Interviewer: The target is a response regulator transcription factor from Alphaproteobacteria, possibly a single domain of it.

Target sequence: MFHQPLVAIIDDDHSLRDALAGLVRSLGYRTQLSPSADLYLPMMMQDRPDCIVTDIQMPGMDGITLKHWLDDHGHAIPLIMITSRTEENLLARARDAQPFCLLRKPFDADQLIACIDRALGVAGA

Starting minibinder sequence: MSEEEIYKMAEKVKTPEELEKLIEYARKKGNRAAKAMIQFLQELIEELRSGEKPSSLAKKLNKLVQFPDMARLLGEALEELFEEEEQ

Predicted structure:
């Protein structure tokens, strides 16, 4: 195996972040974990992920701002947004940022796996 | 089955053989969530065989409860496991 996909997981909820890490590792992928986008960006610059999973609402830089930051700096990394919020104006802002997928909590593991596999170009996605 | 009931049943899982029975259940389902659960359970078996304490198993199994489809699958597998043992 020449390359093992690296998936970044950014979420300020420690319990969900751990569950996401466990799920992603069960697929055979490596993980980078961060409680915030601000702490994550230096990690990305040192070990570039193949896919990002981020919560929208986080202290400091939110997930929508992170997506725009990546676009503005020429990083074409598929980004999956997750959110517990249902407000239509927030969801519209999220869609306008053009994430690879947008998932609402609580979501089935099947939904996230499908999104990650599609983002990574894995067969059967 | 509620998340609380799944937590209580998961605390009863102590052995690699019990984890293998959960794998057998998941293998019958064949969906993405089941395939991911099988890989997760296989890692737990390796951890137990390398000396990891059974008491930490419940916390690891209950990470999957965060996802509704995984929670349903795990709960069903646990119910089947412990119904067989009571008979």
């Amino acid at each position: 195996m020449f390359h093992q996909p690296l998936v970044a997981i950014i979420d300020d909820d420690h319990s969900l972040r751990d569950a996401l890490a466990g799920l992603v590792r069960s697929l055979g992928y490596r993980t980078q974990l961060s409680p915030s986008a601000d702490l994550y960006l230096p990690m990305m610059m040192q070990d570039r992920p193949d896919c990002i999973v981020t919560d929208i609402q986080m202290p400091g830089m939110d997930g929508i701002t992170l997506k725009h930051w990546l676009d503005d700096h020429g990083h074409a990394i598929p980004l999956i947004m997750i959110t517990s919020r249902t407000e239509e104006n927030l969801l519209a802002r999220a869609r306008d940022a053009q994430p690879f997928c947008l998932l609402r909590k609580p979501f089935d593991a099947d939904q996230l796996i499908a999104c990650i596999d599609r983002a990574l170009g894995v067969a059967g996605a | 089955m509620s998340e609380e009931e799944i937590y209580k049943m998961a605390e009863k899982v102590k052995t690699p053989e019990e984890l293998e029975k959960l794998i057998e259940y998941a293998r019958k389902k064949g969906n993405r969530a089941a395939k991911a659960m099988i890989q997760f359970l296989q890692e737990l078996i390796e951890e137990l065989r390398s000396g990891e304490k059974p008491s930490s198993l419940a916390k690891k199994l209950n990470k999957l409860v965060q996802f509704p489809d995984m929670a349903r699958l795990l709960g069903e597998a646990l119910e089947e496991l412990f119904e067989e043992e009571e008979q």

Designer: All structures and binding changes here are computed predictions, unconfirmed by measurement.

Interviewer: Is the binder variant A36->D + Q66->L predicted to bind less or more avidly than the starting design?

Designer: Far less avidly. Binder A36 originally grazes target L23, S26, L27 and I113, while binder Q66 hydrogen-bonds to target S15 and rests against A19. The variant docks differently, with D36 hydrogen-bonded to target S84 and L66 against target F107 and A109. A charge beside hydrophobic residues or the lost hydrogen bond could be responsible.

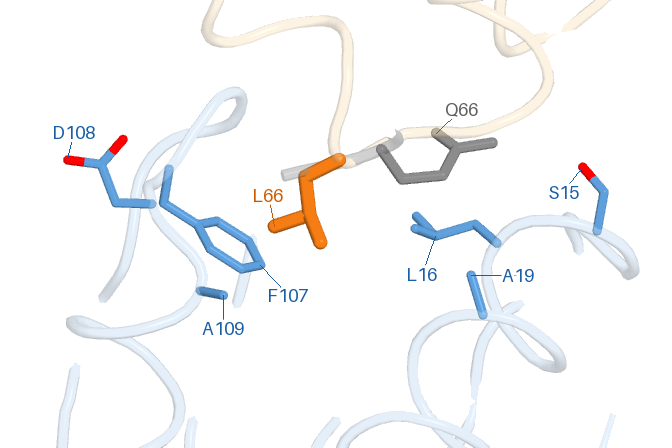
Binder Q66->L with target S15, A19, F107 and A109, showing the old side chain in gray, the new one in orange and target residues in blue. Dashes in these pictures mark polar contacts in a single prediction; only those that persist from model to model count as bonds in the text.

Interviewer: Does F67->Y leave binding unchanged?

Designer: No, predicted binding falls steeply. Binder F67 sits in a loop and nestles among target A19, L20, L23, F107 and A109. Tyrosine loses A19 and L20, and although binder F40 gains contact with target G22, binder Q66 loses its hydrogen bond to target S15. The added hydroxyl probably suits this hydrophobic pocket poorly.

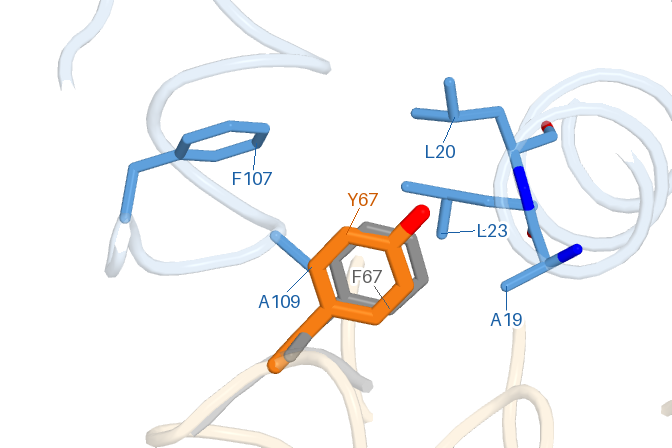
Binder F67->Y with target A19, L20, L23, F107 and A109.

Interviewer: Does F67->M improve affinity?

Designer: No, computed affinity drops sharply. Methionine keeps only target A109 from that pocket. Binder R32 also loses its salt bridge to target D110, and binder Q66 its packing against target A19. A flexible hydrophobic chain seems a poor substitute for the broad ring.

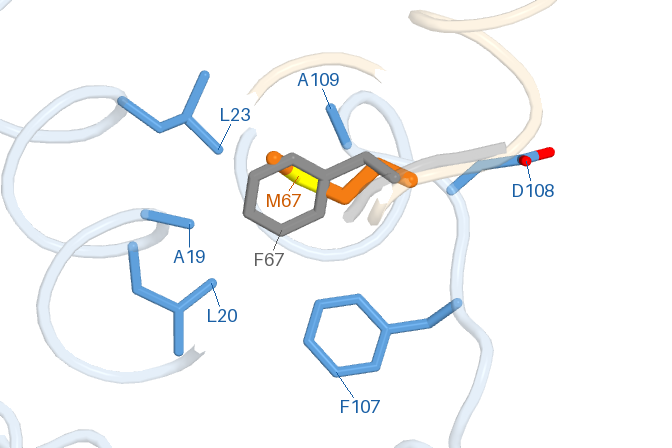
Binder F67->M with target A19, L20, L23, F107 and A109.

Interviewer: Does the P68->I + M70->F variant bind less or more avidly?

Designer: Far less avidly, by prediction. In the binder's fifth helix, P68 lies against target P106 and M70 against target A109. The variant cannot be placed reliably on the target, so its contacts offer no explanation, and neither mutation can be singled out.

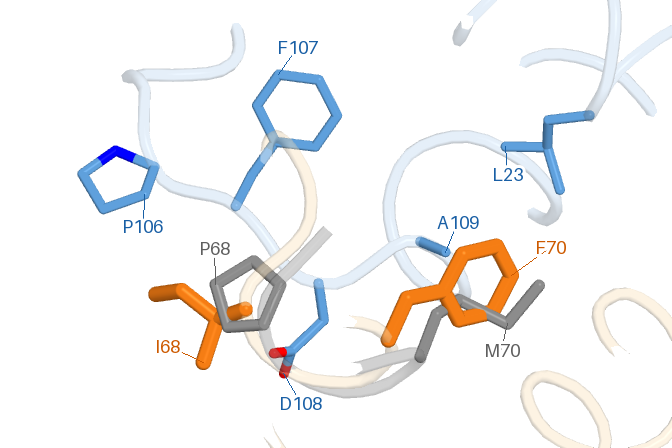
Binder P68->I + M70->F with target P106, F107 and A109.

Interviewer: Is binding unchanged by F67->L?

Designer: No, modelled binding goes down a long way, and no dependable bound structure emerges. Leucine may be too small to span the pocket as phenylalanine does.

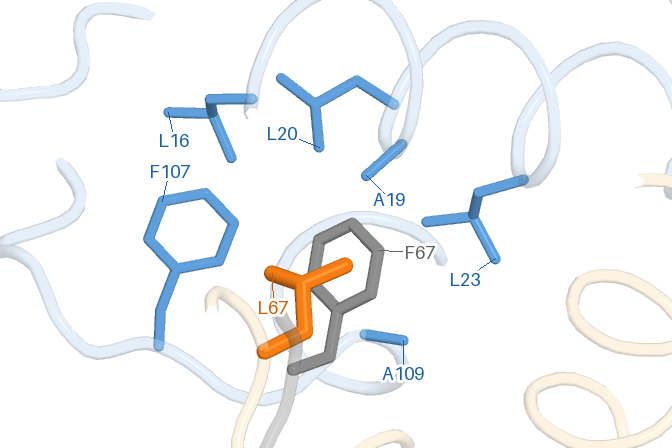
Binder F67->L with target A19, L20, L23, F107 and A109.

Interviewer: Does K63->L + Q66->H improve affinity?

Designer: Yes, predicted affinity improves. Both lie in the binder's fourth helix. K63 touches target A19, while L63 reaches target D18 as well. H66 keeps the hydrogen bond to target S15 and the contact with A19, and adds packing against target S15 and L16. Fuller coverage of this target helix may explain the gain, though neither mutation can take sole credit. Both carry forward into the best design so far.

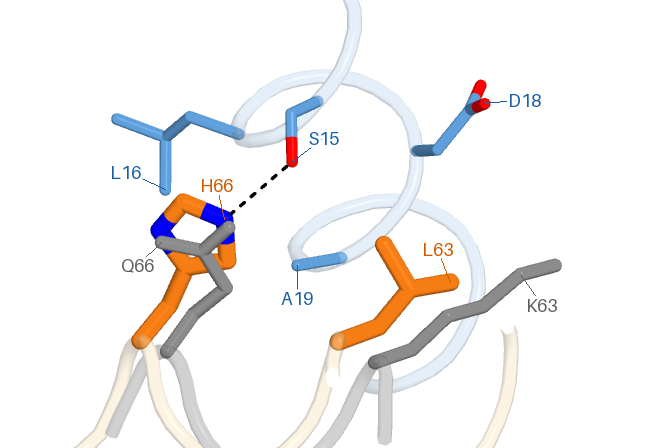
Binder K63->L + Q66->H with target S15, L16, D18 and A19.

Interviewer: Does the A36->I variant bind less or more avidly than that design?

Designer: Less avidly, in the prediction. In the binder's third helix, alanine lightly brushes target L23, S26 and I113, whereas isoleucine presses against I113. The firmer contact brings no benefit, perhaps because there is little room for a branched side chain.

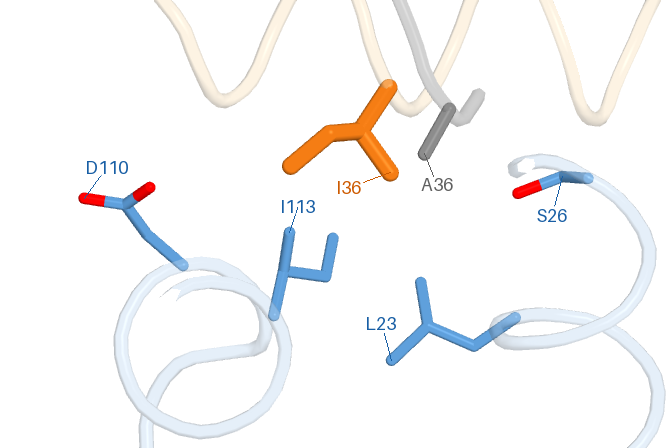
Binder A36->I with target L23, S26 and I113.

Interviewer: With L63 and H66 in the binder, does F67->L leave binding unchanged?

Designer: No, computed binding again falls heavily. Leucine retains target F107 and A109 but loses A19, L20 and L23. That supports the idea that phenylalanine bridges the two sides of the pocket.

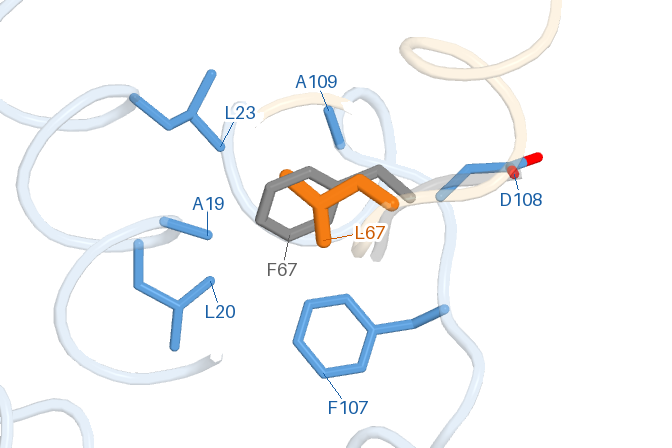
Binder F67->L with target A19, L20, L23, F107 and A109.

Interviewer: Does Q39->K + F67->L raise affinity?

Designer: No, expected affinity is much lower. At binder position 39, in the third helix, lysine meets target S26 just as glutamine does. Leucine again holds only target F107 and A109. F67->L alone causes a large predicted loss, and the lysine does not rescue it.

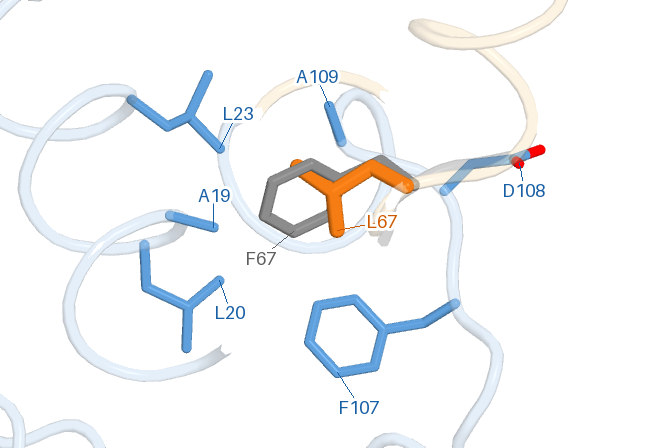
Binder F67->L with target A19, L20, L23, F107 and A109.

Interviewer: Does the E43->L variant bind less or more avidly?

Designer: About equally avidly, as modelled. Binder E43, in the third helix, only skims target R25, and leucine skims R25 and S26. This position appears too peripheral for the loss of charge to matter much. The mutation is not kept.

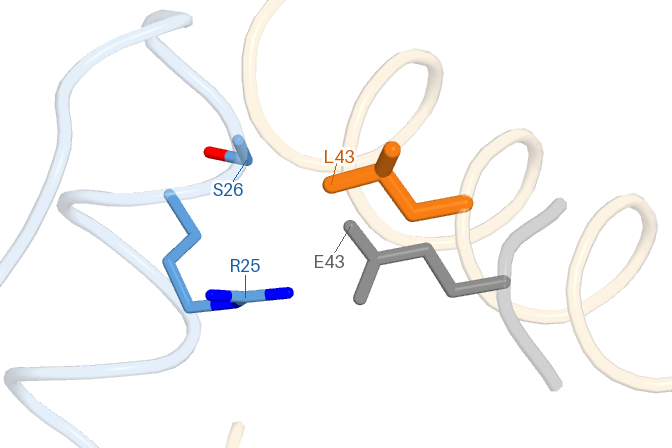
Binder E43->L with target R25 and S26.

Interviewer: Does binding stay the same with H66->Y + D69->R?

Designer: No, predicted binding drops greatly, with no trustworthy placement of the binder. Beforehand, binder H66 hydrogen-bonds to target S15, and binder D69, in the fifth helix, hydrogen-bonds to the backbone of target A109 and D110. Arginine might seem a good match for nearby target D108, but its side chain cannot accept hydrogen bonds as aspartate does. The larger tyrosine could also contribute.

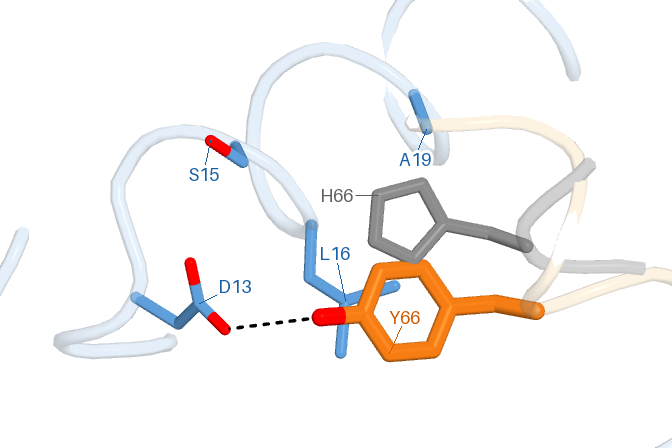
Binder H66->Y with target D13, S15, L16 and A19.

Interviewer: Does H66->K improve affinity?

Designer: No, computed affinity drops. Lysine preserves the hydrogen bond to target S15 and the packing against S15 and A19, but loses target L16. Histidine's flat ring apparently supplies useful contact beyond the hydrogen bond.

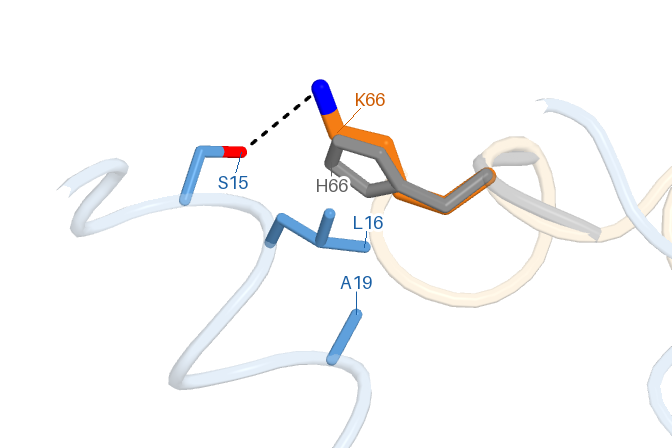
Binder H66->K with target S15, L16 and A19.

Interviewer: Does the F40->Y variant bind less or more avidly than the best design so far?

Designer: More avidly, by prediction. Either ring, projecting from the binder's third helix, lies against target G22, where the absence of a side chain leaves room for an aromatic group. The contacts do not explain the hydroxyl's benefit. Y40 joins L63 and H66 in the best design so far.

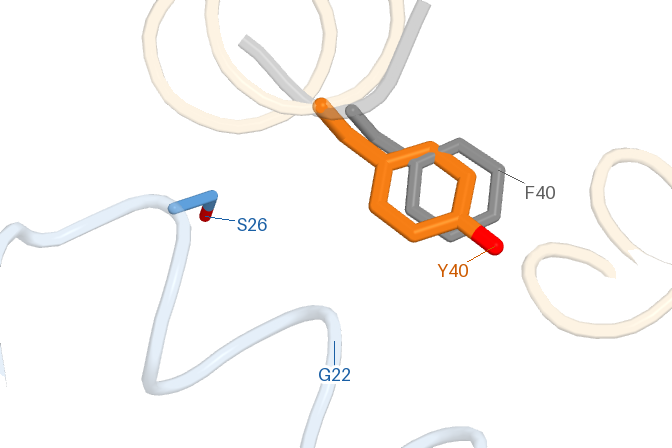
Binder F40->Y with target G22 and S26.

Interviewer: Does A36->N leave that design's binding unchanged?

Designer: No, modelled binding goes down. Asparagine trades alanine's light contacts with target L23, S26, L27 and I113 for closer packing against I113. Binder R32 gains packing against target D110, and binder Y40 against target S26, yet these do not compensate. As with isoleucine, size may be the problem, here perhaps compounded by a polar amide in hydrophobic surroundings.

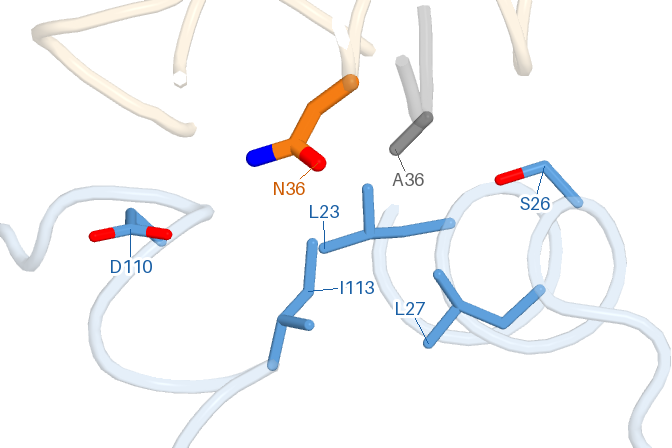
Binder A36->N with target L23, S26, L27 and I113.

Interviewer: Is affinity improved by D69->H?

Designer: No, predicted affinity falls sharply, and the bound arrangement is uncertain. Binder D69 fits against target D108 and A109, makes a backbone hydrogen bond with D108, and hydrogen-bonds to the backbone of A109 and D110. Those last two begin a target helix, where exposed backbone NH groups typically welcome a carboxylate. Histidine probably cannot reproduce that cap.

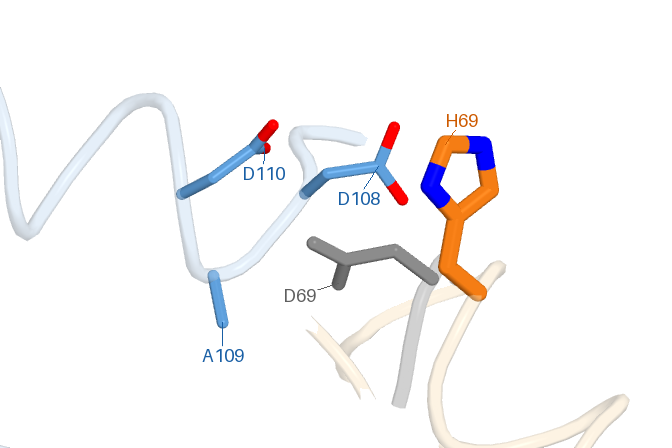
Binder D69->H with target D108, A109 and D110.

Interviewer: Does the A36->V + D69->F variant bind less or more avidly?

Designer: It is expected to bind far less avidly, and there is no reliable structure to inspect. Valine enlarges the binder side chain near target I113, and phenylalanine's ring cannot replace aspartate's hydrogen bonds to the target backbone. Either or both could hurt.

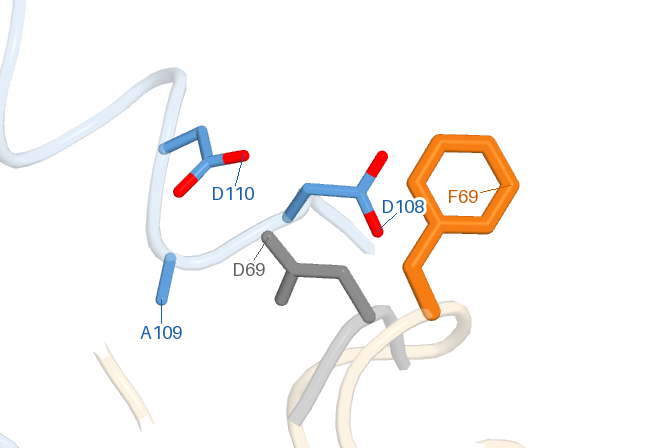
Binder D69->F with target D108, A109 and D110.

Interviewer: Does D69->E + R72->K leave binding unchanged?

Designer: No, computed binding is far weaker, although both charges are preserved. Binder R72, in the fifth helix, scarcely reaches target D108, so I suspect that glutamate's extra length spoils the cap on target A109 and D110. That remains an inference, since the mutations come together and the variant has no dependable placement.

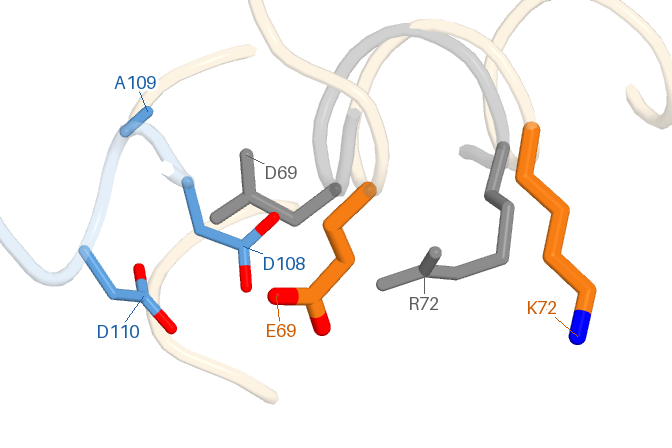
Binder D69->E + R72->K with target D108, A109 and D110.

Interviewer: Which design comes out best overall?

Designer: The one carrying F40->Y + K63->L + Q66->H. It is predicted to bind far better than the starting design, with a confidently modelled interface.

Final sequence: MSEEEIYKMAEKVKTPEELEKLIEYARKKGNRAAKAMIQYLQELIEELRSGEKPSSLAKKLNLLVHFPDMARLLGEALEELFEEEEQ

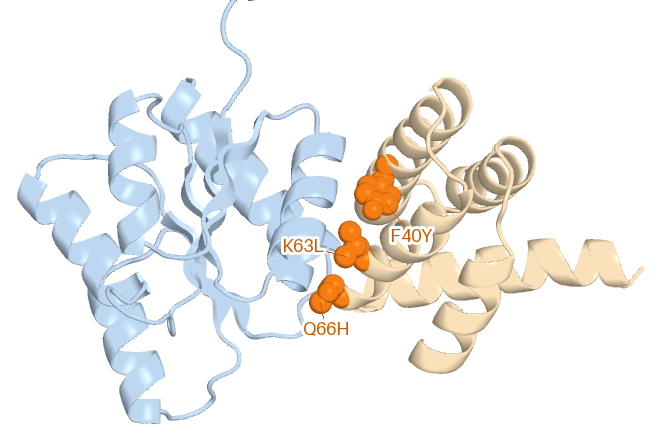
The whole final complex, with the target pale blue, the binder pale orange and the side chains that differ from the start as orange spheres.

Interviewer: What does this target want from a binder?

Designer: The predictions favor two anchors. One is phenylalanine at binder position 67, bridging target A19, L20 and L23 to F107 and A109. The other is aspartate at 69, meeting the backbone of target A109 and D110 despite the like charge of target D108.

Around them, they favor binder L63 and H66 as a pair along target S15 to A19, tyrosine at 40 over target G22, and a small alanine at 36. Binder R32 forms a salt bridge with target D110, while binder Q39, P68 and M70 rest against target S26, P106 and A109 respectively, though no variant isolates their contributions.

The predictions argue against tyrosine, methionine or leucine at binder position 67, larger residues at 36, lysine at 66, and enlarging 68 and 70 together. They also favor leaving D69 alone, since every variant replacing it is predicted to bind far worse, even one that keeps its charge.